# A minibinder for PaREP1

The target was PaREP1, from Pyrobaculum.

Target sequence: MYKNAAGKAFQAVKAYLAAVAAEKREALAQYYPGERTVQKKKVAVIDLLIAYMPTTRMKEVAARLGDRELELVVEKALDLHQFQYNGLDREGVFSRYTTLEIVERDVKDVVEFVKRRIKSGT

Starting binder sequence: DDDDDDELRARLEEKLREIDELQAALRELRDKGEFGDVVDELLDMLDDIKTFIDIMLSVPPSPPSRKALRAFLRFLPAVLAAIRRIIKALSS

Computed backbone of the complex, before any changes:
Amino acid sequence: MYKNAAGKAFQAVKAYLAAVAAEKREALAQYYPGERTVQKKKVAVIDLLIAYMPTTRMKEVAARLGDRELELVVEKALDLHQFQYNGLDREGVFSRYTTLEIVERDVKDVVEFVKRRIKSGT
Amino acid sequence: DDDDDDELRARLEEKLREIDELQAALRELRDKGEFGDVVDELLDMLDDIKTFIDIMLSVPPSPPSRKALRAFLRFLPAVLAAIRRIIKALSS
């Protein structure tokens, strides 16, 4: 229930970040140059980045886009991703969430951010 | 109004069909036993996009939600273009 909602919020941020990165592909390409060999075929690194949007790169991509608010929301989305897999954790080691109420609030905030950004066209 | 909502829904459904076609093409590559990990990553991103579209469609129609849907329809082609470029490279 809450894990499914957290996962969907994370997926939404990931898809949104990929869309912004794709729109600004030329600006980002300077940071992700060249090609990579994938099973004897060459694929542009920037296209792999956009299409995969690896979890480990999301914060970096948001920062290189120069979008501070998106960068902060990506942090929250990554916390929700941890919660999706690890649940609540009172020690804060495998999840930053100790209560379901804060999870619900953060899911709502992340989804509303994405909707707001789409409405503004940025 | 209801005509605008029908038009936006039709455009989103067309994009969902395009995504389904890309997924079918990717599954064909996987069935040939080629590019497995790459194909799986591309299928995952397409699923993420479909999840995002489902969230957008779950919002009751309103002037703000219609504006958001139109903006999203403007961004989506760029992501699909990146995926198509990868598929083209792998298929050549």

All structures and changes in binding described here were predicted by computation, and none was observed experimentally.

## Contacts near the target's Lys119 and Tyr52

The first variant put arginine in place of Lys67, a residue in the binder's helix 3 with no steady target contact. The change was predicted to be tolerated, and the starting design remained the running best. Arginine kept the positive charge and likewise found no lasting partner.

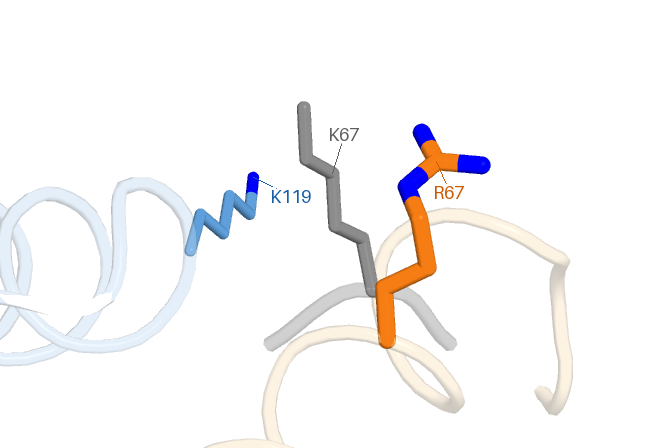
Arginine (orange) in place of the binder's Lys67 (gray), with the target's Lys119 (blue). Here and below, any dashes link polar atoms that lie close in one sampled model; only those that persist from model to model count as bonds in the text.

Next came asparagine in place of Glu41, which rested against the target's Tyr52 from the binder's helix 2. This variant ranked higher and became the running best. Asparagine kept the same contact, so a shorter, uncharged side chain may simply have suited the aromatic neighbor better.

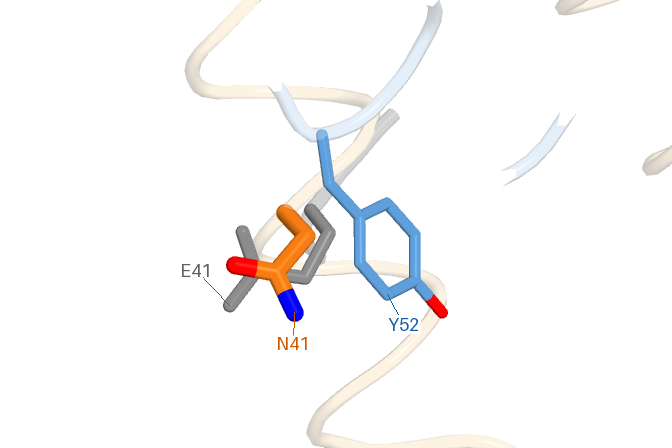
Asparagine in place of the binder's Glu41, with the target's Tyr52.

Leucine in place of Ile49 was paired with tryptophan in place of Pro64. In the binder's helix 2, Ile49 grazed the target's Ala15, while Pro64 in helix 3 lay against the target's Lys119. The ranking hardly moved, and neither change was kept. Both new residues repeated the old contacts, the large tryptophan ring finding no additional partner.

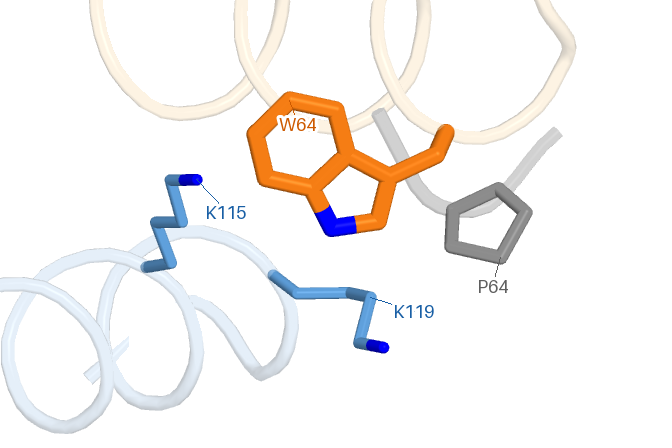
Tryptophan in place of the binder's Pro64, with the target's Lys115 and Lys119.

## Helix 2 and the ends of the interface

Another variant carried serine in place of Asn41, beside the target's Tyr52, and glutamine in place of Met45, which packed from helix 2 against the target's Lys14, Ala18 and Ala51. It was expected to be a far weaker binder and was dropped. No reliable bound arrangement emerged. A polar amide plausibly suited the two alanines poorly, although the changes were not tested separately.

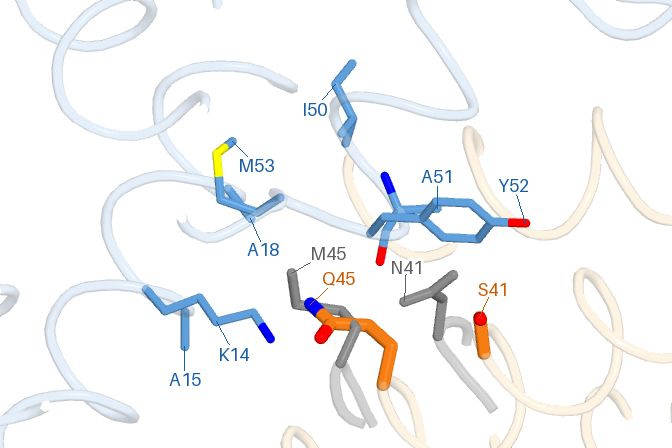
Glutamine and serine in place of the binder's Met45 and Asn41, with target residues including Lys14, Ala18, Ala51 and Tyr52.

Glycine in place of Phe35, a binder loop residue leaning on the target's Gln39, came with aspartate in place of Asn41, next to the target's Tyr52. The pair was predicted to be damaging and was discarded. Glycine hydrogen-bonded to Gln39 through its backbone, and aspartate still met Tyr52. The cost could have come from losing the ring, loosening the loop or restoring a negative charge at position 41.

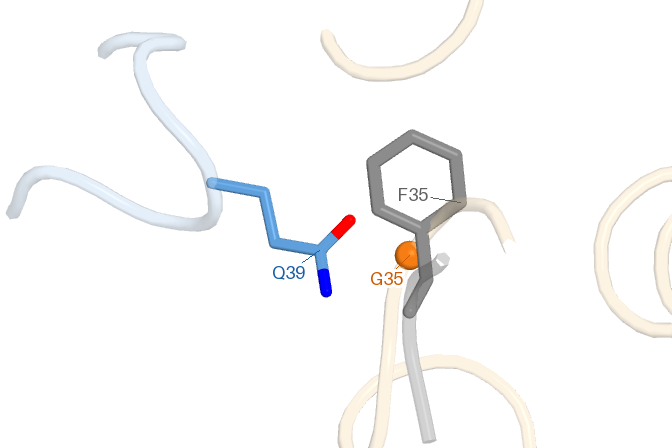
Glycine in place of the binder's Phe35, with the target's Gln39.

Arginine in place of Lys67 then returned, with aspartate in place of Ile86 and isoleucine in place of Ser92. Lys67 now brushed the target's Lys119, Ile86 in helix 3 sat against the target's Val43, Asp47 and Leu48, and the terminal Ser92 made a backbone hydrogen bond to the target's Lys41. The variant ranked far lower and was rejected. Its position on the target could not be modelled with confidence. Aspartate was the likeliest cause, since it would bring a negative charge to nonpolar residues and another acid.

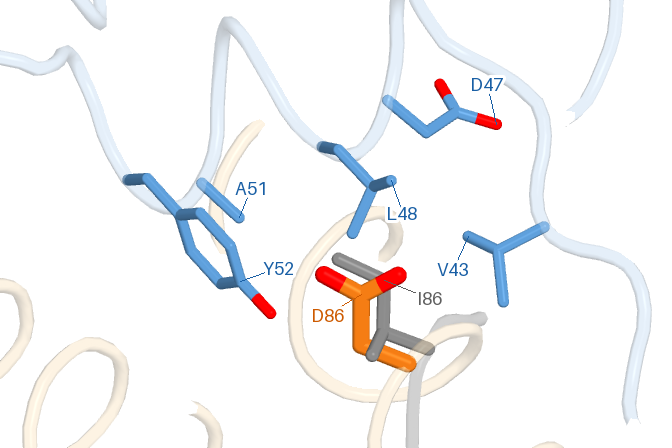
Aspartate in place of the binder's Ile86, with target residues including Val43, Asp47 and Leu48.

The following variant combined glutamine in place of Met45 with isoleucine in place of both Phe52 and Leu90. Met45 covered the target's Lys14, Ala18 and Ala51; Phe52, also in helix 2, covered the target's Ala12, Ala15, Val114 and Ile118; and Leu90 in helix 3 touched the target's Lys41. The combination was predicted to be severely damaging and was set aside. Again no dependable complex emerged, adding to the suspicion about glutamine at position 45.

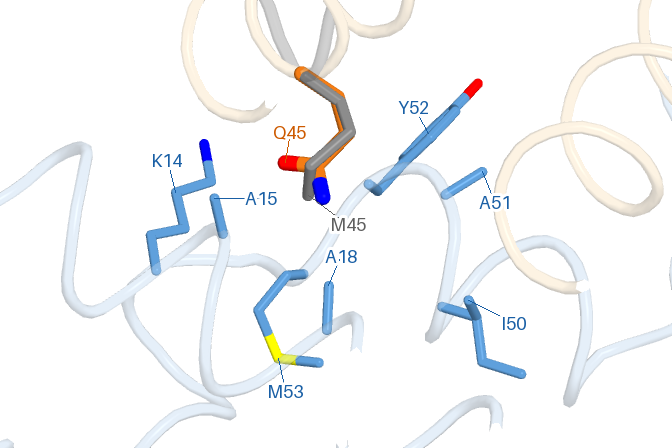
Glutamine in place of the binder's Met45, with target residues including Lys14, Ala18 and Ala51.

## The faces of helices 2 and 3

Isoleucine in place of Phe52, at the same nonpolar patch, was next joined by serine in place of Asp48 and leucine in place of Ile83. From helix 2, Asp48 formed a hydrogen bond with the target's Gln11 and a salt bridge with its Lys14; Ile83 in helix 3 touched the target's Ala51. The set was predicted to be tolerated, leaving the running best unchanged. Serine lost both polar bonds, but the binder's Asp44 took up a salt bridge to Lys14, perhaps compensating. Leucine still met Ala51, and isoleucine contacted the target's Ala15, Tyr16, Val114 and Ile118, so it was probably not the main problem in the preceding variant.

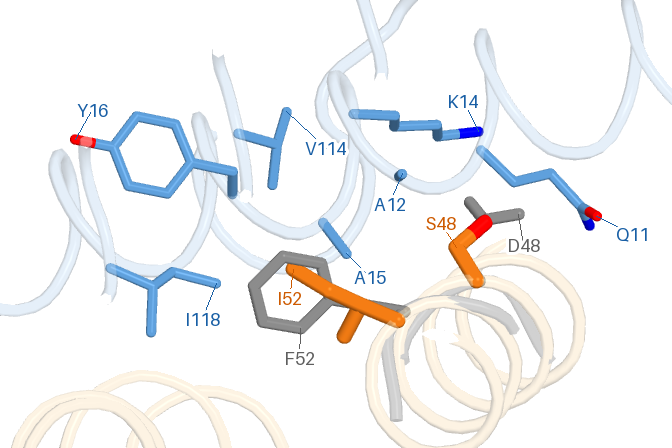
Isoleucine and serine in place of the binder's Phe52 and Asp48, with target residues including Gln11, Lys14, Val114 and Ile118.

Lysine in place of Met45 was tried with isoleucine in place of Phe52 and leucine in place of Phe75. The first two old residues filled the patches around the target's Ala18 and Ile118, while Phe75 in helix 3 lay on the target's Glu23. This variant ranked lower and was not kept. Leucine added a contact with the target's Ala19, but lysine only skimmed the target's Ala51, isoleucine lost steady contact, and the binder's Asp48 gave up its hydrogen bond to the target's Gln11. A positive charge near the target's Lys14 may have unsettled helix 2.

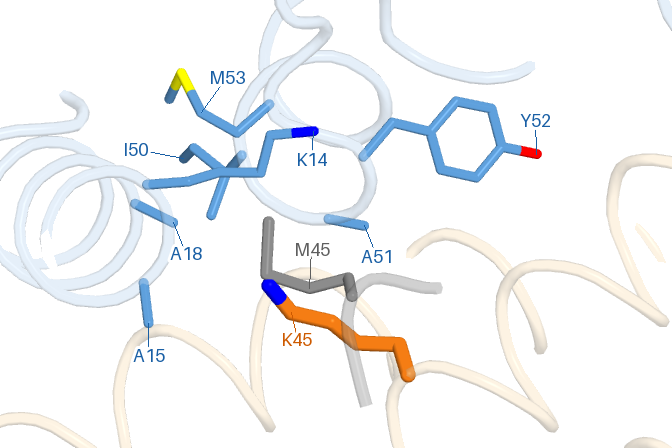
Lysine in place of the binder's Met45, with target residues including Lys14, Ala18 and Ala51.

Lysine in place of Met45 and leucine in place of Phe75 were then tested at the same sites with Phe52 intact. This too was expected to be a weaker binder, and the running best stood. The binder shifted, leucine touched the target's Ala19, and lysine made only glancing contact with the target's Ala51 and Tyr52. Every replacement of Met45 had been polar and had accompanied a loss, suggesting a need for nonpolar packing, though none was tested alone.

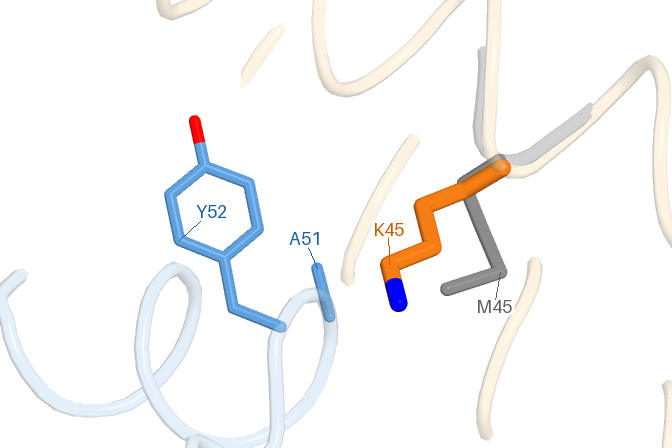
Lysine in place of the binder's Met45, with the target's Ala51 and Tyr52 and the old binder laid onto the new pose.

## Loops and helix flanks

Glutamate in place of Arg85 came with alanine in place of Ser92. Arg85 in helix 3 formed a salt bridge with the target's Asp47, despite the target's like-charged Arg25 nearby, and Ser92 bonded through its backbone to the target's Lys41. The changes were predicted to be damaging and were dropped. Neither new residue held a steady contact. Charge reversal probably traded attraction to Asp47 for repulsion, though the lost terminal bond could also have mattered.

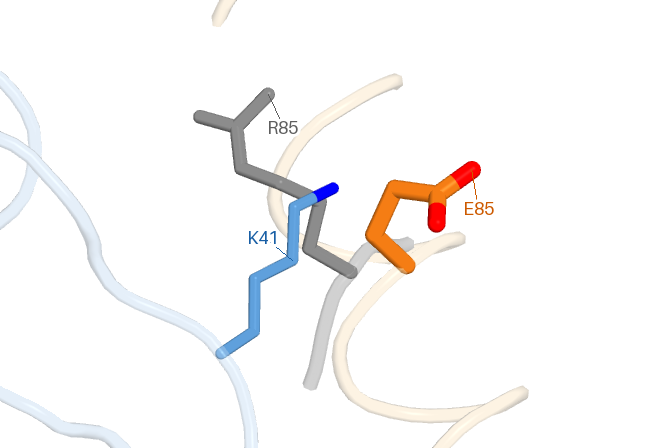
Glutamate in place of the binder's Arg85, with the target's Lys41 and the old binder laid onto the new pose.

The next variant had tryptophan in place of Phe35, on the target's Gln39, and phenylalanine in place of Ala71, a helix 3 residue just reaching the target's Ile118 and Gly121. It ranked lower and was discarded. Tryptophan added contact with the target's Val38, and phenylalanine packed against the target's Ile118, Gly121 and Thr122. The binder's Ala68 left the target's Lys119, but the contacts did not clearly explain the decline.

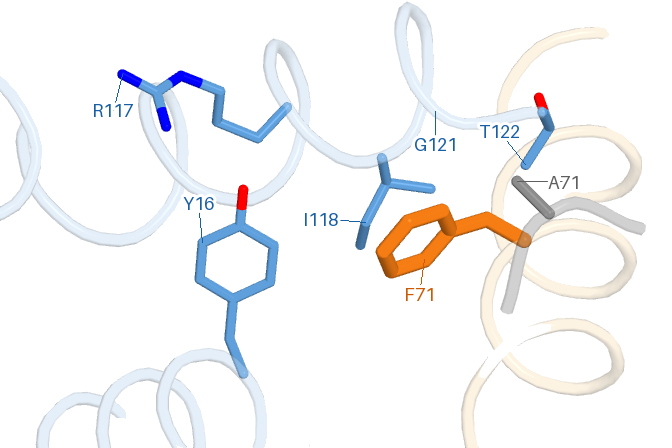
Phenylalanine in place of the binder's Ala71, with target residues including Ile118, Gly121 and Thr122.

Histidine was placed at the binder's Asp47, a helix 2 residue on the fringe of the target's Gln11. The variant ranked about level and was not adopted. Histidine made equally faint contact, suggesting that this position contributed little.

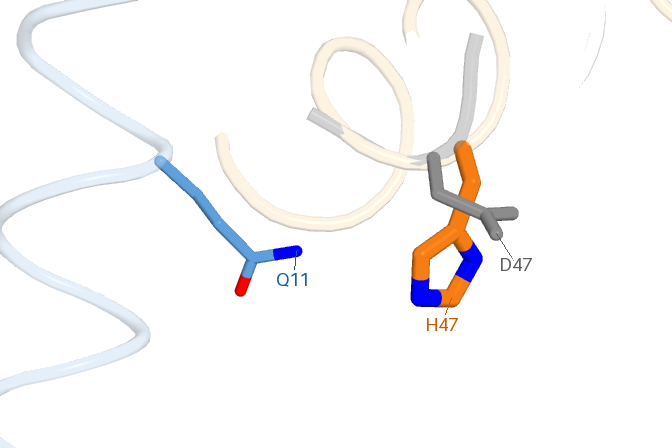
Histidine in place of the binder's Asp47, with the target's Gln11.

## Around the target's Tyr16 and Ile118

Serine in place of Asn41 reappeared, with methionine in place of both Leu42 and Phe75. The first two old residues packed from helix 2 on the target's Tyr52, and Phe75 on its Glu23. The variant was expected to be a stronger binder and became the running best. Serine kept Tyr52, Met42 moved to the target's Ala51, and Met75 reached the target's Tyr16, Ala19 and Ile118. Flexible methionines may have fitted these nonpolar surfaces more closely, although no change could be credited alone. Serine now seemed an unlikely cause of its earlier variant's large loss.

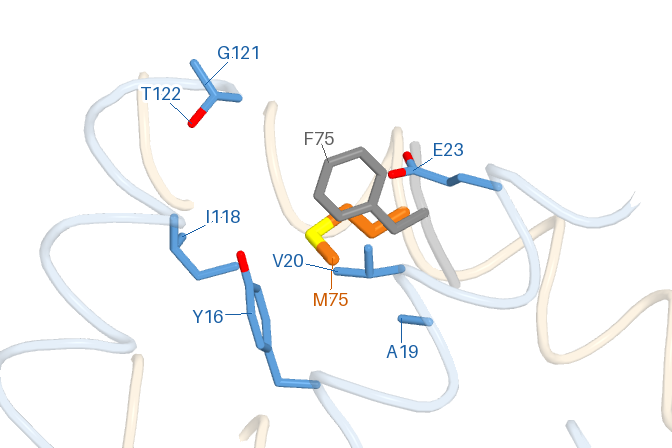
Methionine in place of the binder's Phe75, with target residues including Tyr16, Ala19, Glu23 and Ile118.

Glutamine in place of Phe52 was combined with glutamate in place of Lys88. Phe52 now touched the target's Ala12, Ala15, Tyr16, Val114 and Ile118, whereas Lys88 in helix 3 had no steady target contact. The pair was predicted to be highly advantageous and was carried into a new running best. Glutamine kept only Ala12 and Ile118, and glutamate stayed clear of the target. The binder's Thr51 gained a hydrogen bond to the target's Gln11, and its Glu34 a backbone hydrogen bond to the target's Gln39. A slimmer residue may have let helix 2 settle, or added negative charge may have suited the lysine-rich target; the effects were not separated.

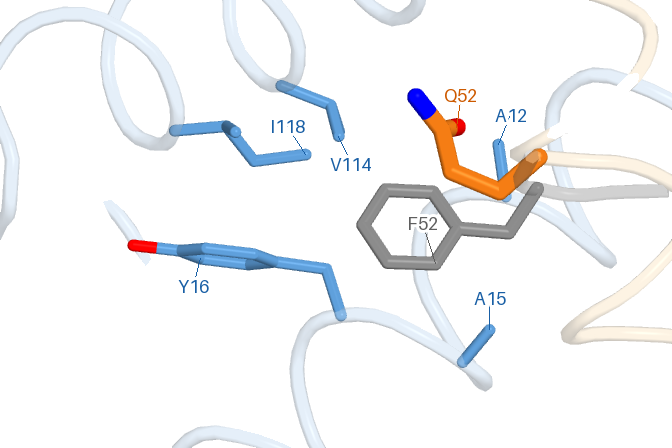
Glutamine in place of the binder's Phe52, with the target's Ala12, Ala15, Tyr16, Val114 and Ile118.

Lysine was then put in place of Leu69, a helix 3 residue without steady target contact. The variant ranked far lower and was rejected. Lysine made no lasting contact either, yet the binder's Thr51, Gln52 and Ala78 lost packing against the target's Lys8, Ile118 and Glu23, respectively. Leucine may have supported the binder's own fold, which a charge would disturb.

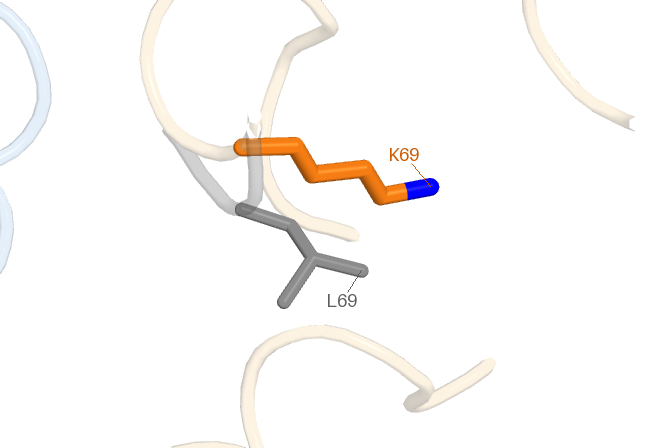
Lysine in place of the binder's Leu69, with no target residue close enough to be drawn.

## The whole interface

The best design overall carried Ser41, Met42, Gln52, Met75 and Glu88. It ranked far higher than the starting design, and its interface was predicted with confidence.

Final binder sequence: DDDDDDELRARLEEKLREIDELQAALRELRDKGEFGDVVDSMLDMLDDIKTQIDIMLSVPPSPPSRKALRAFLRMLPAVLAAIRRIIEALSS

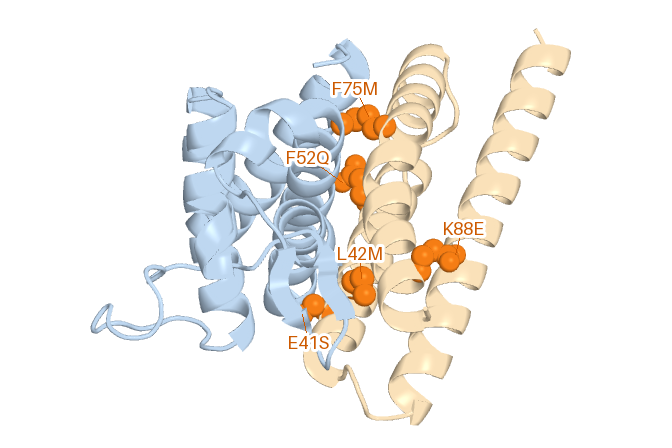
The final complex, with the target pale blue, the binder pale orange and side chains that differ from the start as orange spheres.

The predictions favored nonpolar side chains at the heart of the interface: the binder's Met45 on the target's Ala18 and Ala51, Met42 on its Ala51, Met75 by its Tyr16 and Ala19, and Ile86 on its Val43 and Leu48. They also favored a small, neutral residue at binder position 41, facing the target's Tyr52, and a positive one at 85, facing its Asp47. The binder's Asp48 and Thr51 supplied hydrogen bonds to the target's Gln11, though Asp48 appeared replaceable. Position 52 needed no aromatic ring, and ranked best as glutamine alongside Glu88.

The predictions argued against polar residues at binder position 45, acids at 85 or 86, glycine at 35 and added bulk at 35 and 71, although all of these came in combined changes. The clearest single warning was against lysine at 69, a position that mattered without any steady contact with the target.